# Designing a minibinder against a winged helix-turn-helix regulator

The target is a winged helix-turn-helix transcriptional regulator from Actinomycetes.

Target sequence: MNTNGLVLDALGDWTRRQVFEALKRGPRAVGDLAADLPVSRPAVSQHLRVLKDAGLVTDRKDGTRRVYRIDPGGLANIRAYFDGFSS

Starting binder sequence: SELDEIEKEFNEVFEKHAAKYKEAVDEINKKGVKNIKIDFGADEIEEMIKKIFKFIETSDLSDKEKRQLKRKAAMLEILLFLISEIEEQQ

Predicted complex (target, then binder):
């Protein structure tokens, strides 16, 4: 189905992979990610939208900022998906 | 060809580390062990991902070939992420 393709497409981009890797260390706001990566703030927002649509990250409002993190439900789906393509 | 060589290397790296990951998961599920001391070779996986993207950048590849290599890099990223989750739970 389309969920597996969305994950592979989301992680098949070098720059978007860097955004995803940065979130492994904990929740980050868009501005924090843009400060740490050679990626503009609008580009970071675009990458996060793709990751969120693939179920890999989730967000919440924290005061005046929107904070992103790895989606715990997405991790469970990634494990199931990995079992499907690993021999 | 260079494409054949990189695909062979991908298969070797992926199969080796996927087997290690599956063994670790199976042991955790059967025994409830949290202190697993397995060298997952995360550096080797990371280097393979970098090699794939470098090859895509520097080689004359069809759109289909690029897409297939990008999906292989994504498979390695998934594996790397799953391994990091086990290590963090230790």
């Amino acid at each position: 189905m389309n969920t597996n393709g969305l994950v592979l497409d989301a992680l098949g981009d070098w720059t978007r992979r860097q955004v995803f890797e940065a979130l492994k260390r904990g929740p980050r706001a868009v501005g924090d990610l843009a400060a740490d990566l050679p990626v503009s703030r609008p580009a970071v927002s675009q990458h996060l939208r793709v990751l969120k649509d693939a179920g890999l990250v989730t967000d919440r409002k924290d005061g005046t900022r929107r904070v992103y993190r790895i989606d715990p439900g997405g991790l469970a789906n990634i494990r199931a998906y990995f079992d499907g393509f690993s021999s | 060809s260079e494409l054949d060589e990189i695909e062979k290397e991908f298969n070797e790296v992926f199969e080796k580390h996927a087997a290690k990951y599956k063994e670790a998961v199976d042991e955790i599920n059967k025994k409830g062990v949290k202190n697993i001391k397995i060298d997952f070779g995360a550096d080797e996986i990371e280097e393979m991902i970098k090699k794939i993207f470098k090859f895509i950048e520097t080689s004359d590849l069809s759109d289909k070939e690029k897409r297939q290599l990008k999906r292989k890099a994504a498979m390695l990223e998934i594996l790397l992420f799953l391994i990091s989750e086990i290590e963090e739970q230790q």

All structures and effects on binding here are computed, not measured: each outcome reflects how a structure prediction model judges the interface.

## The surfaces around target F82 and W14

Candidate 1 combines F53I and I78L, and is predicted to be severely damaging. In the starting design, binder F53 on helix 2 lies against target G12, D13 and W14, while binder I78 on helix 3 sits among target V7, I78, F82 and F85. The variant cannot be placed on the target with confidence. Both substitutions stay hydrophobic, which suggests that shape matters at one or both sites. The starting design remains the running best.

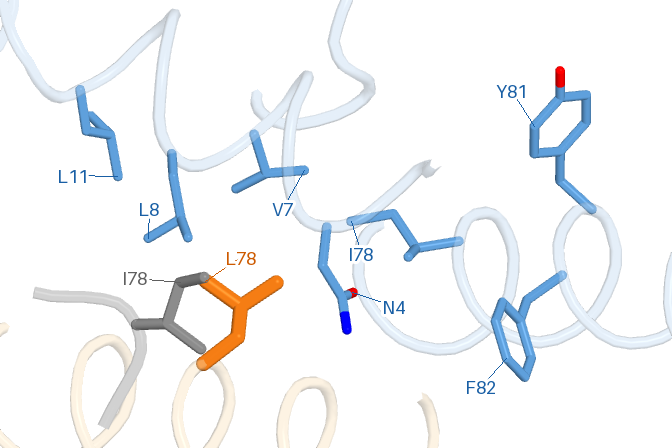
Binder I78L near target V7, L11, I78 and F82, with the old side chain gray, the new one orange and target residues blue. Throughout, dashed lines are the polar contacts of just the one model drawn; the text counts only contacts that most of the models share.

Candidate 2 makes I78Q alone, and the prediction is that it is damaging. No reliable binding mode emerges. Glutamine would bring an amide into a nonpolar patch, probably giving up water without finding hydrogen-bond partners in return.

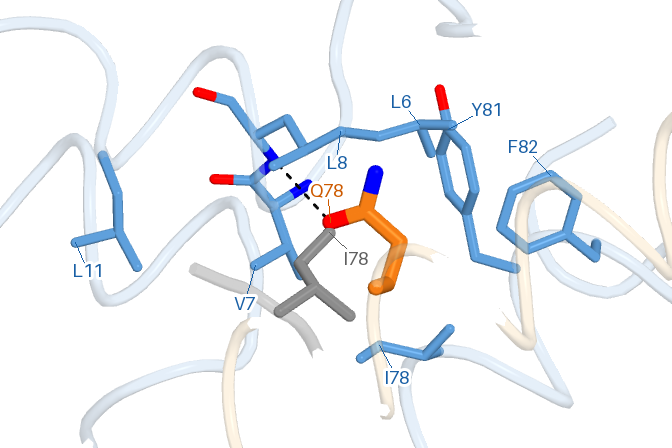
Binder I78Q with target V7, L8, L11, I78 and F82.

Candidate 3, F14N on helix 1, is predicted to be strongly damaging. Binder F14 rests against target F82 and F85, and with asparagine the docking becomes uncertain. A small polar side chain presumably cannot cover those rings as phenylalanine does.

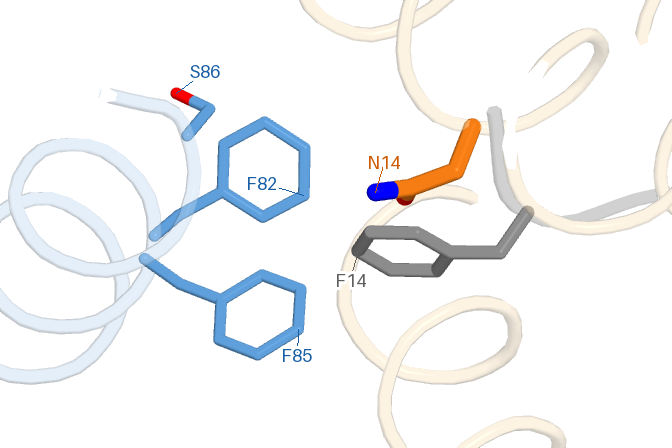
Binder F14N beside target F82, F85 and S86.

Candidate 4 pairs K50R with M75F, a combination predicted to be damaging. Originally, binder K50 lies along target W14 and binder M75 meets target F85. A rigid ring may fit less easily than flexible methionine, but the new complex is too uncertain to interpret, and neither substitution is isolated.

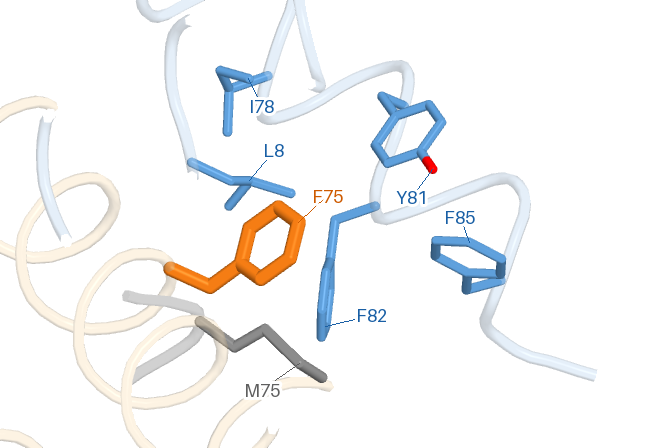
Binder M75F with target L8, Y81, F82 and F85.

In candidate 5, F14M and E46R together are predicted to be damaging, and leave no dependable pose. Methionine removes the ring facing target F82 and F85, while arginine replaces the helix 2 glutamate that forms a salt bridge with target R17. Either lost aromatic packing or charge repulsion could be responsible.

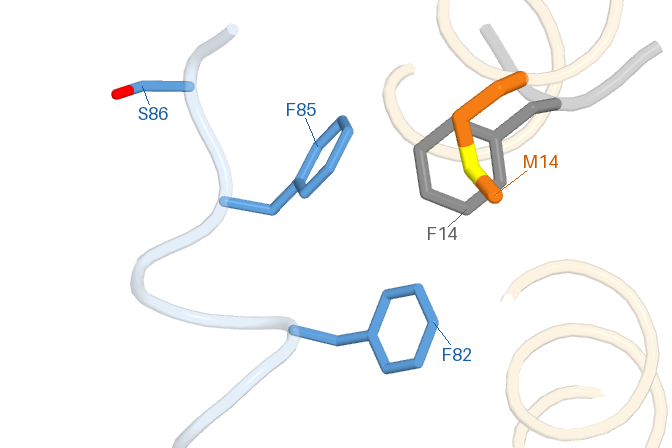
Binder F14M near target F82, F85 and S86.

Candidate 6 carries E46K and I78V and is predicted to be highly damaging. Its placement is again doubtful. Lysine would set a positive charge beside target R17, and valine would fill less of the hydrophobic patch around target F82. Their separate costs are unknown.

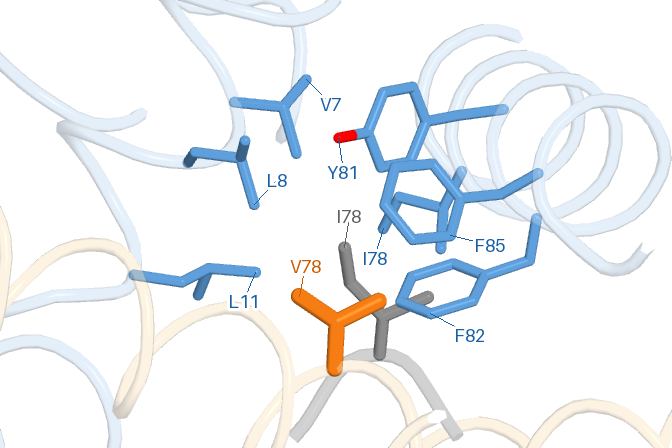
Binder I78V among target V7, I78, F82 and F85.

## Helix 3 and its neighbours

Candidate 7 introduces K70H and F81L on helix 3, with an effect predicted to be damaging. Binder K70 touches target G12, while binder F81 reaches target F20, K24, I70, L75 and I78. Leucine may be too small for that broad site, although the variant yields no trustworthy contacts and histidine could also contribute.

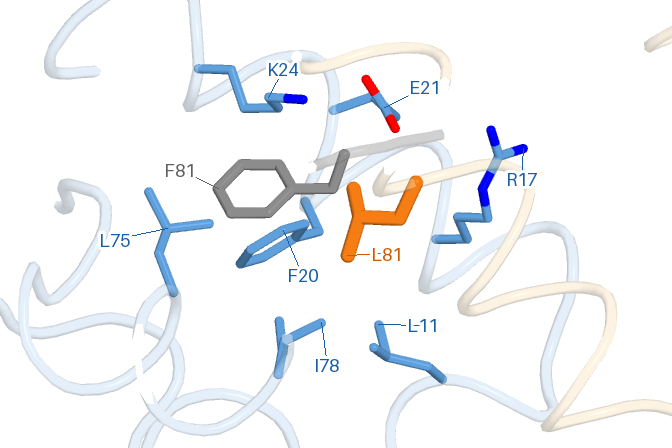
Binder F81L with target F20, K24, L75 and I78.

Candidate 8, M75V with E77N, is predicted to be tolerated, faring about as well as the running best. Binder E77 forms a salt bridge with target R17 but also lies near the negative target E21. Asparagine removes that like-charge pairing and hydrogen-bonds to target R17 and the backbone of target L11. Meanwhile, binder V75 loses methionine's contact with target F85 and only grazes target L8 and Y81, and binder I49 parts from target R17. Gains and losses may cancel, and neither substitution is carried forward.

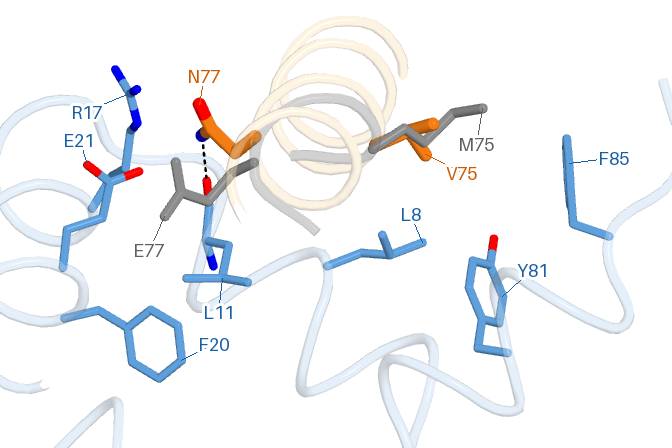
Binder E77N and M75V with target L11, R17, E21, Y81 and F85.

Candidate 9 combines L80F and F81G, which are predicted to be very damaging. Binder L80 only skims target R17, E21 and K24, whereas binder F81 is well packed beside target F20. Glycine would empty that site and could loosen the helix. This is a plausible cause, but the pose is unresolved and L80F may share the blame.

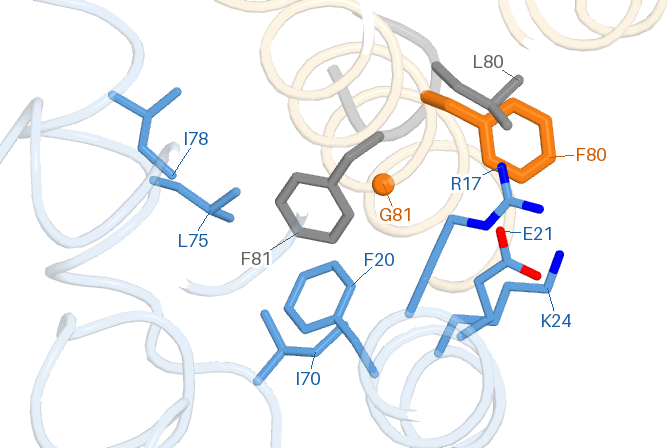
Binder F81G and L80F near target F20, E21, K24 and L75.

Candidate 10 makes the single substitution I78F, predicted to be severely damaging. The model finds no convincing arrangement to replace isoleucine's packing against target V7, I78, F82 and F85. Together with the glutamine result, this suggests a site that selects for size and shape as well as hydrophobicity.

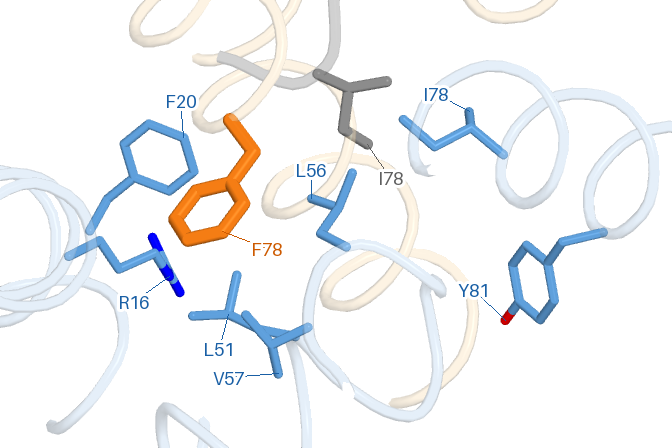
Binder I78F with target F20, L51, L56, I78 and Y81.

For candidate 11, K22Q plus L80D is predicted to be damaging. Binder K22 on helix 1 leans on target F82 and hydrogen-bonds to target S86, whereas glutamine merely brushes target F82. Binder D80 puts a negative charge close to target E21, and binder I78 loses contact with target F82. Both repulsion and lost contacts probably count.

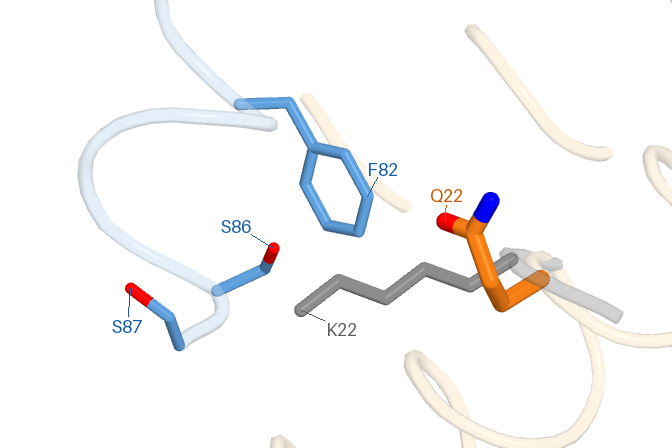
Binder K22Q beside target F82, S86 and S87.

## The stretch from target G12 to E21

Candidate 12, I49L on helix 2, is predicted to be damaging. Binder I49 presses against target R17, and the leucine variant has no well-defined position on the target. The two side chains differ only in branching, so local fit may matter, but the contacts do not establish a cause.

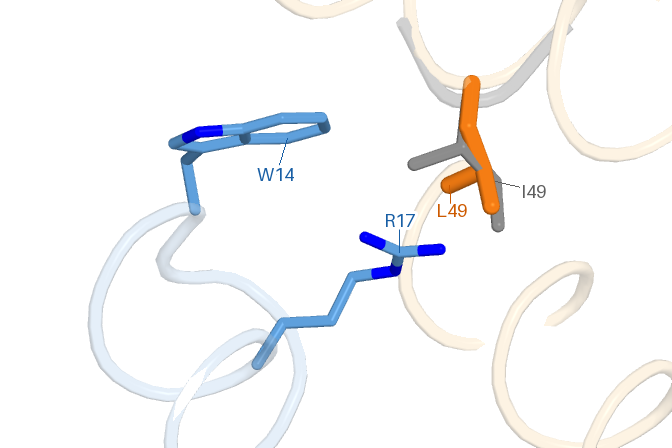
Binder I49L near target W14 and R17.

Candidate 13 joins K50Y with K70R and is predicted to be strongly advantageous. Binder Y50 meets target W14 and binder R70 meets target G12, just as the lysines did, while the salt bridge from binder E46 to target R17 disappears. These contacts alone do not explain the gain. Tyrosine may offer tryptophan a broader aromatic surface, but neither substitution can be credited separately. Both enter the new running best.

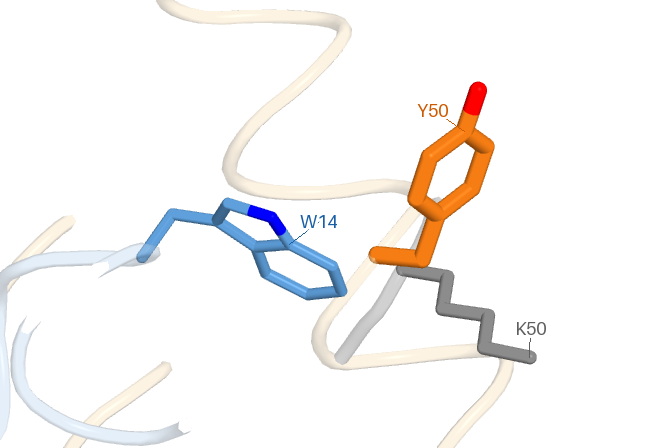
Binder K50Y beside target W14.

Candidate 14 adds E77V to that design, and is predicted to be advantageous. Valine keeps the packing against target L11 and R17, giving up both the salt bridge to target R17 and the like-charge approach to target E21. Elsewhere, binder E46 regains its bridge to target R17, binder S84 hydrogen-bonds to target K24, and binder I78 trades target V7 for L11, although binder K22 loses some contacts.

Relief of repulsion may help, with binder E46 supplying the charge partner instead. Asparagine also removed the charge without a net gain, but it is polar and came with M75V. The running best now includes E77V.

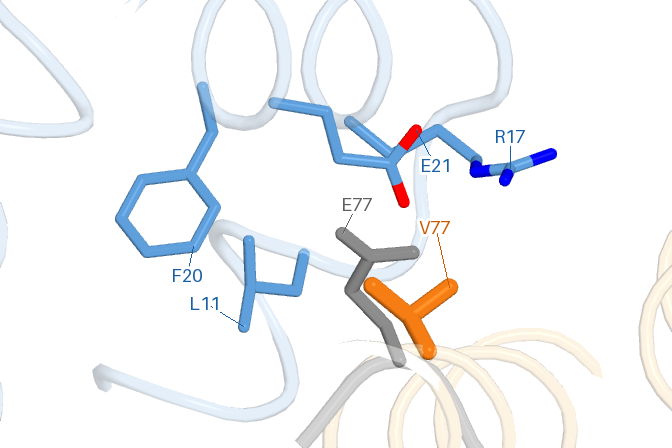
Binder E77V with target L11, R17, F20 and E21.

## The target's C-terminal helix and tail

Candidate 15 brings in Y21R and I78R, a pair predicted to be highly damaging. In the running best, binder Y21 on helix 1 contacts target F82, and binder I78 contacts target L11, I78 and F82. The variant does not dock convincingly, plausibly because long, charged side chains suit this nonpolar surface poorly. Neither substitution is kept.

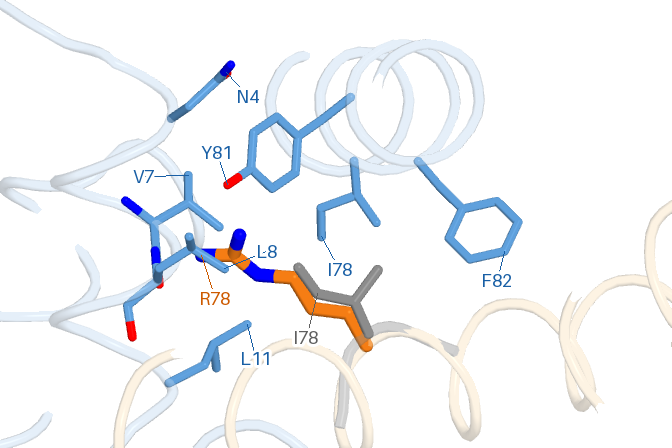
Binder I78R, laid onto the earlier design's pose, with target V7, L11, I78 and F82.

Candidate 16 makes A18L on helix 1 and E85I on helix 3, and the result is predicted to be advantageous. Binder A18 scarcely reaches target F82, whereas leucine settles against target F82 and F85. Binder I85 exchanges glutamate's salt bridge with target R79 for packing against target L75. Binder K22, F81 and E88 gain contacts with target D83, E21 and R25, respectively, while binder S84 loses its hydrogen bond. Wider hydrophobic coverage is a likely explanation, though each substitution's share is unknown. Both are kept.

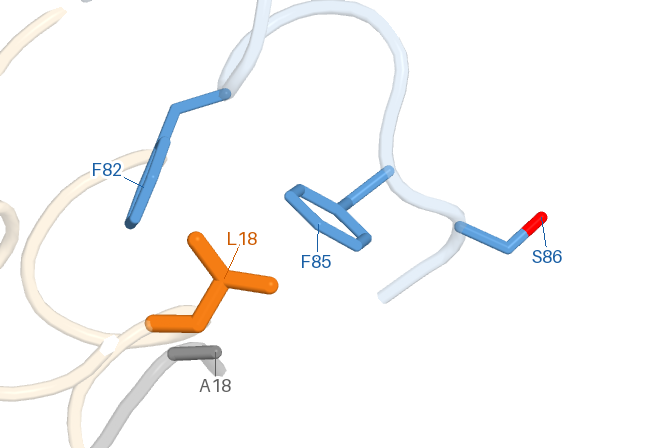
Binder A18L near target F82, F85 and S86.

## The whole interface

Candidate 16 is the overall best. It carries A18L, K50Y, K70R, E77V and E85I, together predicted to be strongly advantageous over the start, and its interface is modelled with confidence.

Final binder sequence: SELDEIEKEFNEVFEKHLAKYKEAVDEINKKGVKNIKIDFGADEIEEMIYKIFKFIETSDLSDKEKRQLRRKAAMLVILLFLISIIEEQQ

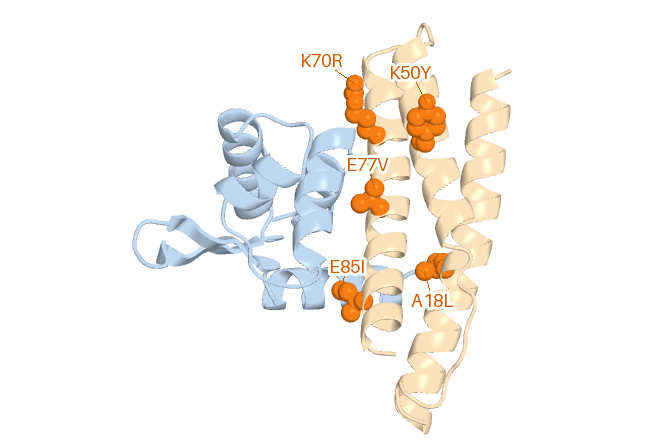
The final complex, with the target pale blue, the binder pale orange and side chains that differ from the start as orange spheres.

The predictions favor well-fitted nonpolar side chains over the target's hydrophobic surface. These include an aromatic ring at binder position 14 and leucine at 18 against target F82 and F85, isoleucine at 78 between target L11, I78 and F82, phenylalanine at 81 beside target F20, and isoleucine at 85 on target L75. Along target G12 to R17, they favor binder I49, aromatic Y50 and F53, R70 and a small nonpolar V77, with acidic E46 facing target R17. Support is most direct at binder positions 14, 49, 77 and 78, where substitutions were made singly.

The predictions disfavor a small polar residue at binder position 14, polar or bulky residues at 78, and even altered branching at 49. Paired substitutions also caution, less firmly, against shrinking binder F81, placing positive charge near target R17, or adding negative charge near target E21.